# Reading a nanobody interface on a bacterial four helix bundle protein

## The starting design and how it sits

The starting design is a 120-residue nanobody (VHH) directed against a four helix bundle protein from bacteria.

Target sequence: MLKRENNILLTKVDAFSNRIIRLYKYLKDEEKEFILSKQLLRSGTSIGANIAESQSAQSSADFIHKLEVALKEAKETHYWLEKLLVGEYINEGGYKSMSNDNVEIIKLLTSIIITKKRNMRSGLDVKY

Starting nanobody: ELQLVESGGGLVQAGGSLTVSCAASGDTSYVIAMGWSRQAPGKERELVAEIASSGLTNYADTVKGRFTISRDNAKNTLYLQMNSLKPEDTAMYYCAAMKFGRTGSDYTHWGQGTQVTVSG

Residues are numbered sequentially along each chain, not by an antibody numbering scheme. Every structure here, and every verdict on whether a substitution helps, harms or leaves binding alone, is computed rather than measured.

All three of the nanobody's complementarity-determining regions (CDRs) meet the target. In CDR1, Tyr30 rests against the target's Tyr26 and Glu30, and the backbone of Ile32 forms a hydrogen bond with target Arg19. In CDR2, Ser53 also bonds to that arginine, Ser54 bonds to target Asp101, and Leu56 lies against target Asn100.

In CDR3, Phe100 settles among the target's Leu23, Tyr26, Gly94 and Met98. The backbone of Gly101 pairs with that of Asn91 in a target loop, and Arg102 forms a salt bridge with target Glu31. The nanobody's own Met98 and Asp106 both touch target Gly93, with Asp106 also hydrogen bonding to its backbone.

Each mutant is made from, and compared with, the best design so far, called the baseline. At first this is the starting design.

## Phe100Val

The calculation strongly disfavors Phe100Val. In the baseline, this CDR3 phenylalanine bridges target Leu23 and Tyr26 on one helix and Gly94 and Met98 on another. With valine, the nanobody cannot be placed reliably on the target. Valine is still hydrophobic, but it is short and branches close to the backbone, so it probably cannot reach across the surface that the ring covers. Phenylalanine stays.

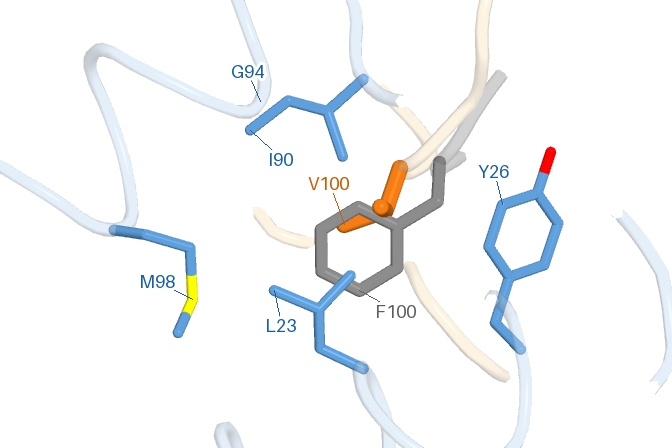
Phe100Val, with the old side chain in gray, the new one in orange, and target residues Leu23, Tyr26, Ile90, Gly94 and Met98 in blue. Only one of the repeated predictions is pictured each time, with dashes for its possible hydrogen bonds; the description keeps to bonds found in a majority of the models.

## Phe100Ser

Phe100Ser is also disfavored by a wide margin. Serine offers only a small polar side chain to the largely nonpolar patch around target Leu23 and Met98, and no trustworthy model of the complex emerges. Together with valine, it suggests that this site needs a substantial hydrophobic group to fill it. The baseline is unchanged.

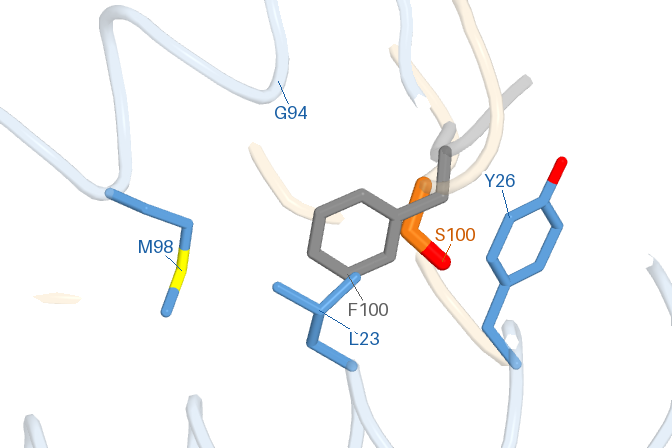
Phe100Ser, overlaid on the baseline pose, with target Leu23, Tyr26, Gly94 and Met98.

## Asp106Asn

Asp106Asn is essentially neutral in the calculation. The CDR3 aspartate touches target Gly93 and hydrogen bonds to its backbone, whereas asparagine keeps no consistent contact with the target. Asparagine has nearly the same size and shape but no charge, so neither the charge nor that particular bond appears indispensable in this design. With no gain from the substitution, the baseline retains aspartate.

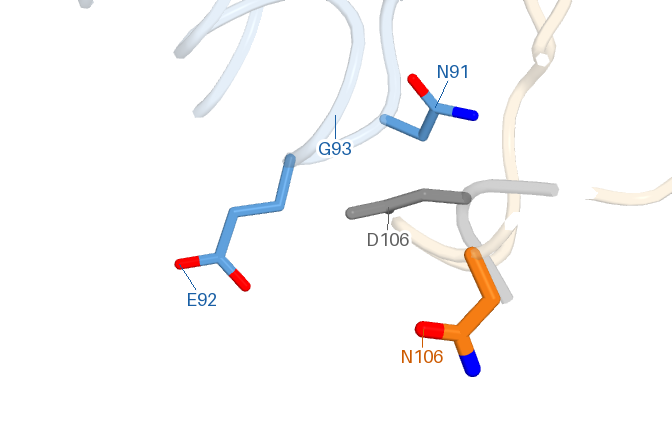
Asp106Asn beside target Asn91, Glu92 and Gly93.

## Ser105Leu

The Ser105Leu mutant is heavily disfavored. This CDR3 serine only grazes target Asn91, yet replacing it leaves the nanobody without a well-defined position on the target. So faint a contact does not explain the size of the effect. Leucine may be too bulky for the space beside the target loop, or serine may help CDR3 hold its shape. Serine is kept, a reminder that a residue with little contact is not necessarily free to vary.

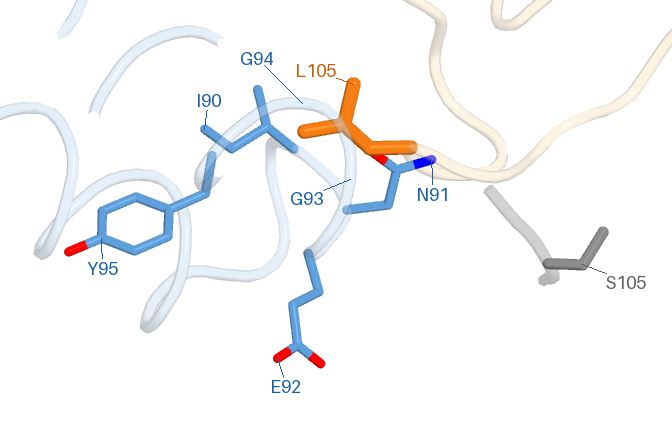
Ser105Leu, overlaid on the baseline pose, with the target stretch from Ile90 to Tyr95.

## Arg102Leu

Arg102Leu is disfavored by the calculation. The CDR3 arginine lies against target Glu31 and pairs its positive charge with that residue's carboxylate. Leucine can supply neither the charge nor the reach, and the mutant's placement is too uncertain for new contacts to be read. Loss of the salt bridge is the likely cost, and arginine remains in the baseline.

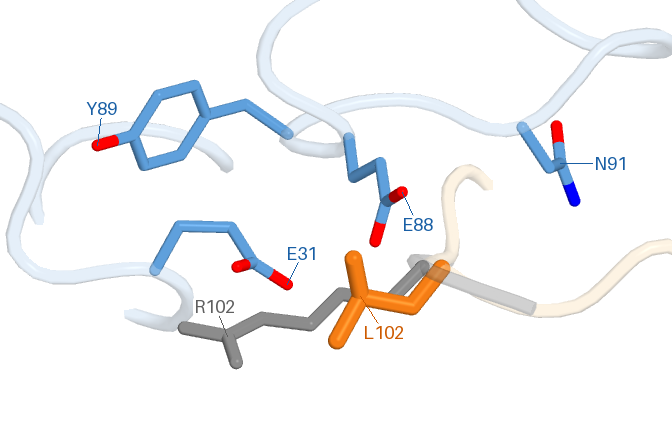
Arg102Leu with target Glu31, Glu88, Tyr89 and Asn91.

## Ile32Val

The calculation favors Ile32Val. The hydrogen bond from this CDR1 position to target Arg19 survives, which is reasonable for a bond made by the nanobody's backbone. Valine also comes into contact with target Gly94, and over in CDR3 the backbone of Lys99 gains a hydrogen bond to target Asn91.

Valine keeps isoleucine's branched shape with one carbon fewer. A smaller residue that gains contact suggests that the surfaces can now settle closer together, particularly at a glycine, where the target helix has no side chain in the way. Ile32Val is carried forward in the new baseline.

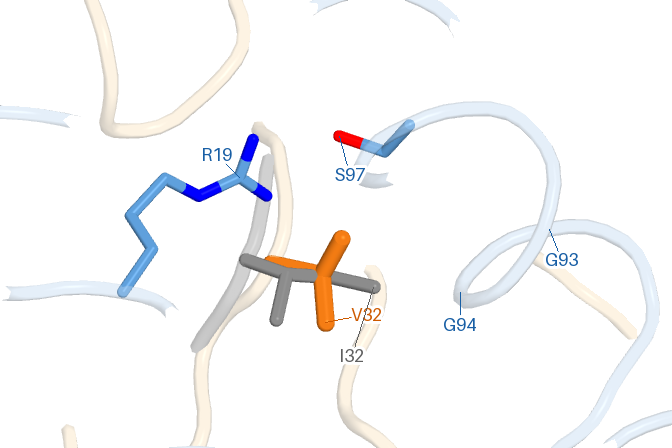
Ile32Val with target Arg19, Gly93, Gly94 and Ser97.

## Gly101Leu

Gly101Leu is sharply disfavored. In the current baseline, this CDR3 glycine uses its backbone to hydrogen bond with target Tyr26 and with the backbone of target Asn91. The leucine mutant yields no dependable arrangement of the two proteins. One possibility is that a branched, nonpolar side chain fits poorly beside these polar contacts, although this alone does not show that the position requires glycine. The substitution is dropped.

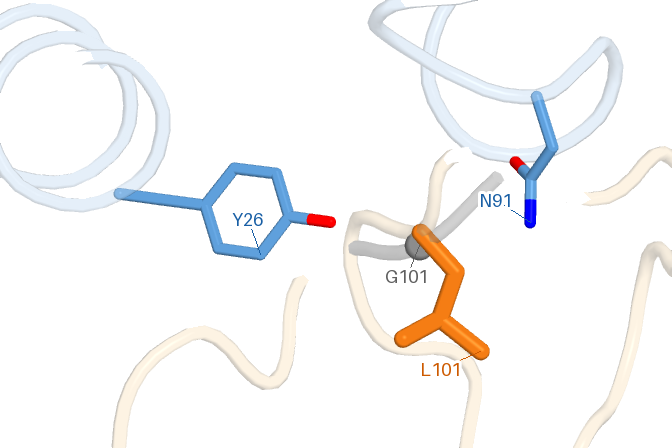
Gly101Leu with target Tyr26 and Asn91.

## Tyr30His

With Tyr30His, the calculation shows no clear preference. Histidine rests against target Tyr26 and Glu30, just as the CDR1 tyrosine does, and the backbone of nanobody Gly101 picks up a further hydrogen bond to target Asn91 without any evident benefit. Both side chains are flat aromatic rings, which may be why one can stand in for the other. The baseline keeps tyrosine.

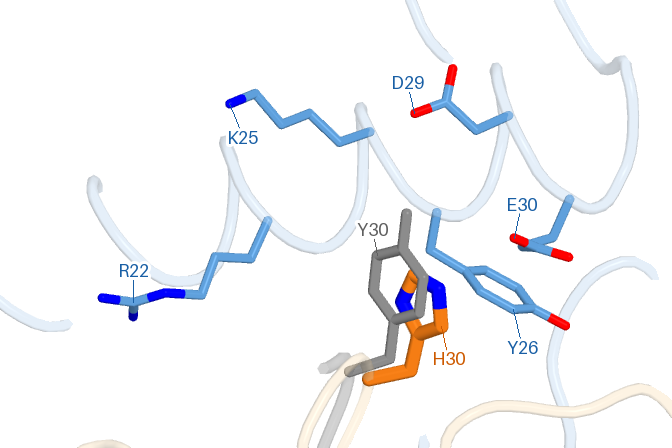
Tyr30His with target Arg22, Lys25, Tyr26, Asp29 and Glu30.

## Asp106Gln

Asp106Gln is strongly disfavored by the calculation. The baseline aspartate bonds to the backbone of target Gly93, while the glutamine mutant cannot be positioned with any certainty. Lost charge is an incomplete explanation, since uncharged asparagine is tolerated in the starting design. Glutamine is one methylene longer, and that extra length may put its polar tip where it no longer fits. Aspartate stays.

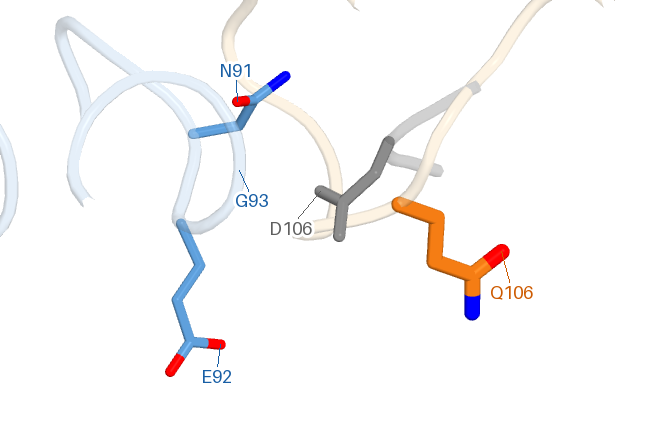
Asp106Gln next to target Asn91, Glu92 and Gly93.

## Asp106Ala

The calculation also weighs heavily against Asp106Ala. Alanine removes the group that bonds to target Gly93, and again there is no reliable complex to inspect. Across the variants at this position, the pattern points to a short polar side chain: glutamine seems too long and alanine too spare. Since asparagine manages without a steady target contact, part of the role may be to support CDR3 itself. The baseline does not change.

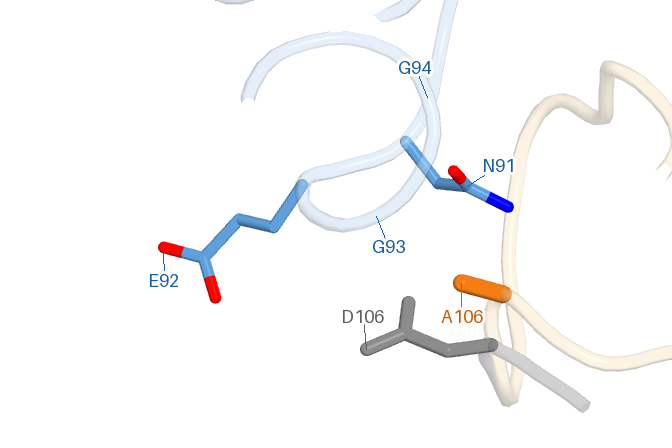
Asp106Ala with target Asn91, Glu92, Gly93 and Gly94.

## Tyr30Arg

Tyr30Arg is disfavored by a large margin. The tyrosine ring lies against target Tyr26 and Glu30, and with arginine the model no longer settles on a convincing binding mode. Arginine might look like a good partner for a glutamate, but this target helix also carries the positively charged Arg22 and Lys25. A flexible, charged chain is probably a poor replacement for a rigid ring on such a mixed surface. Tyrosine is retained.

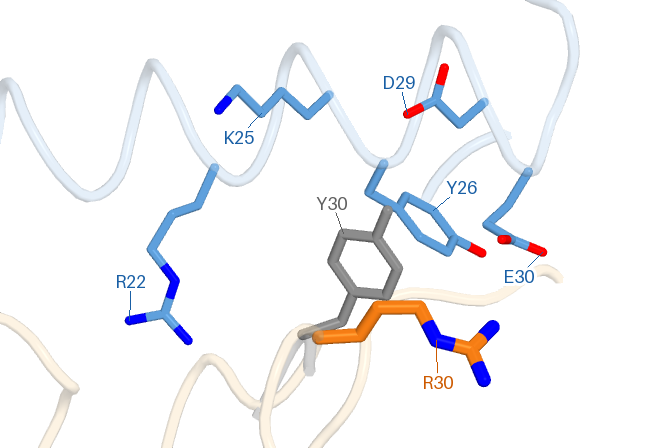
Tyr30Arg with target Arg22, Lys25, Tyr26, Asp29 and Glu30.

## Tyr30Asn

The Tyr30Asn mutant is likewise strongly disfavored. Asparagine offers much less surface to target Tyr26 and Glu30 than tyrosine does, and the nanobody's placement becomes uncertain. It shares some of histidine's hydrogen bonding ability but lacks the ring, which supports the inference that aromatic shape is what matters here. The baseline still differs from the start only by Ile32Val.

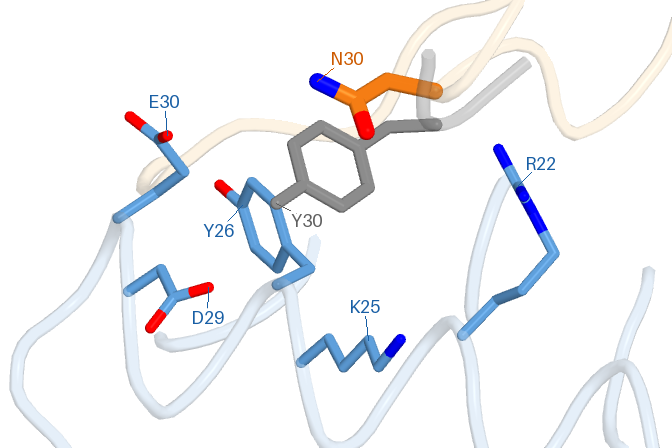
Tyr30Asn, overlaid on the baseline pose, with target Arg22, Lys25, Tyr26, Asp29 and Glu30.

## Leu56Arg

Leu56Arg is favored by the calculation. The CDR2 leucine simply leans on target Asn100. Arginine preserves that contact, forms a salt bridge with target Asp101, and hydrogen bonds to both the side chain and the backbone of target Ser97. Nearby, nanobody Ser54 gains contact with target Arg19.

This part of the target is polar and acidic, so it plausibly suits a residue that combines a hydrocarbon stem with a charged, hydrogen-donating tip. The new arginine does sit close to the positive charge of target Arg19, but the gains appear to outweigh any repulsion. Leu56Arg joins Ile32Val in the baseline.

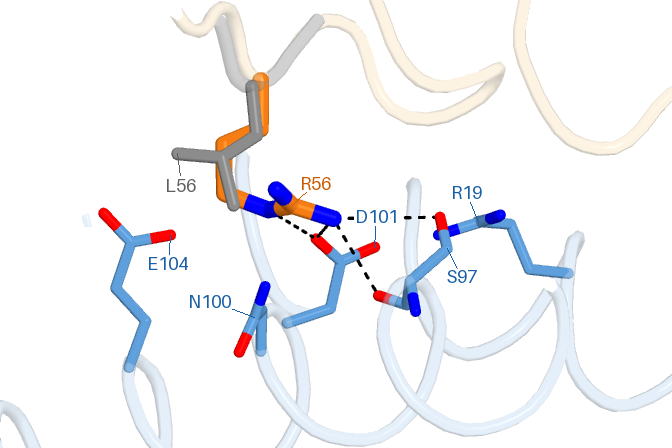
Leu56Arg with target Arg19, Ser97, Asn100, Asp101 and Glu104.

## Tyr30Arg alongside Arg56

Made on the updated baseline, Tyr30Arg is again heavily disfavored. Tyrosine still contacts target Tyr26 and Glu30 in this background, and its replacement once more leaves the complex poorly defined. The added interactions in CDR2 apparently cannot compensate for losing the ring in CDR1, so tyrosine stays.

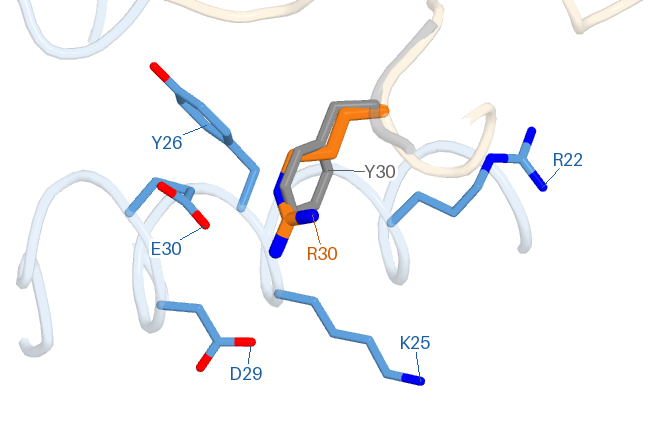
Tyr30Arg shown with target Tyr26 and Glu30 and their neighbors Arg22, Lys25 and Asp29.

## Phe100Leu

The calculation disfavors Phe100Leu. Leucine still touches target Leu23 and Tyr26 but no longer reaches Gly94 and Met98 on the other helix. The effects spread: nanobody Val32 loses contact with target Gly94, Arg56 loses its bond to the side chain of target Ser97, and Asp106 loses its bond to the backbone of target Gly93.

The penalty is milder than for valine or serine, though those are compared with a different baseline. A larger aliphatic residue seems to do part of the job, while the ring spans both helices. Phenylalanine is kept.

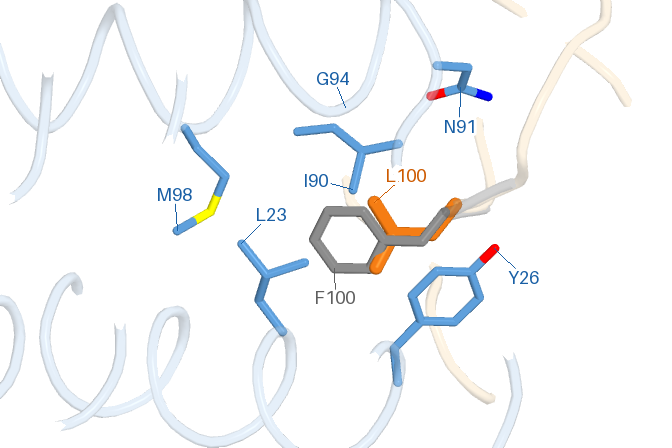
Phe100Leu with target Leu23, Tyr26, Ile90, Asn91, Gly94 and Met98.

## Gly101Arg

Gly101Arg comes out favored over the baseline. Arginine keeps glycine's backbone pairing with target Asn91 and shows no new contact through its side chain. Elsewhere, nanobody Val32 loses contact with target Gly94, Arg56 gives up its bond to the side chain of target Ser97, and the Lys99 backbone no longer bonds to target Asn91.

These contacts do not explain the improvement. The position evidently can accept a large side chain, so leucine's poor result on an earlier baseline is unlikely to reflect size alone. Arginine is polar and flexible, and may turn toward solvent more comfortably. Gly101Arg is carried forward.

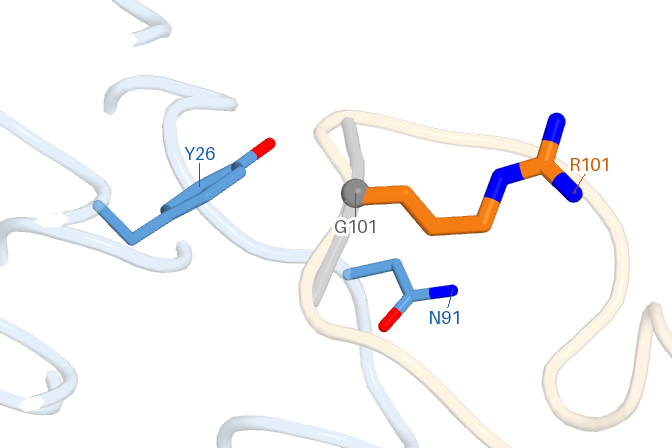
Gly101Arg with target Tyr26 and Asn91.

## Ile32Val, Leu56Arg and Gly101Arg together

The best design of the series combines these three substitutions, one in each CDR. The calculation strongly favors it over the start, although the predicted interface is only moderately certain.

Final nanobody: ELQLVESGGGLVQAGGSLTVSCAASGDTSYVVAMGWSRQAPGKERELVAEIASSGRTNYADTVKGRFTISRDNAKNTLYLQMNSLKPEDTAMYYCAAMKFRRTGSDYTHWGQGTQVTVSG

The main starting contacts persist, and Arg56 adds its salt bridge to target Asp101. CDR3 also engages the target loop more fully: the backbones of nanobody Arg101, Arg102, Gly104 and Ser105 all hydrogen bond with target Asn91, and Arg102 reaches the backbone of target Glu88.

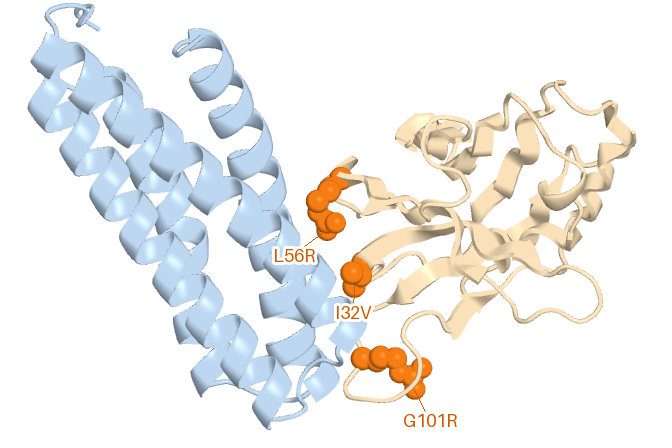
The whole final complex, with the target in pale blue, the nanobody in pale orange, and the side chains introduced by Ile32Val, Leu56Arg and Gly101Arg as orange spheres.

## What this target wants from a binder

The predictions favor an interface built around aromatic rings. At nanobody position 100, phenylalanine spans target Leu23, Tyr26, Gly94 and Met98, and every smaller replacement tried is disfavored. At position 30, tyrosine or histidine suits target Tyr26 and Glu30, while arginine and asparagine are best avoided.

Around these rings, the calculation prefers arginine to leucine at nanobody positions 56 and 102, facing target Asp101 and Glu31 respectively. It also prefers valine to isoleucine at position 32. Nanobody Ser53, Ser54 and Met98 contribute contacts in both the starting and final models, but no mutant tests them.

Near target Asn91 and Gly93, the modelled interface relies largely on backbone hydrogen bonds, yet side chains still matter. The predictions favor arginine at nanobody position 101, serine at 105, and a short polar residue, aspartate or asparagine, at 106. They argue against leucine at 101 or 105, and against glutamine or alanine at 106.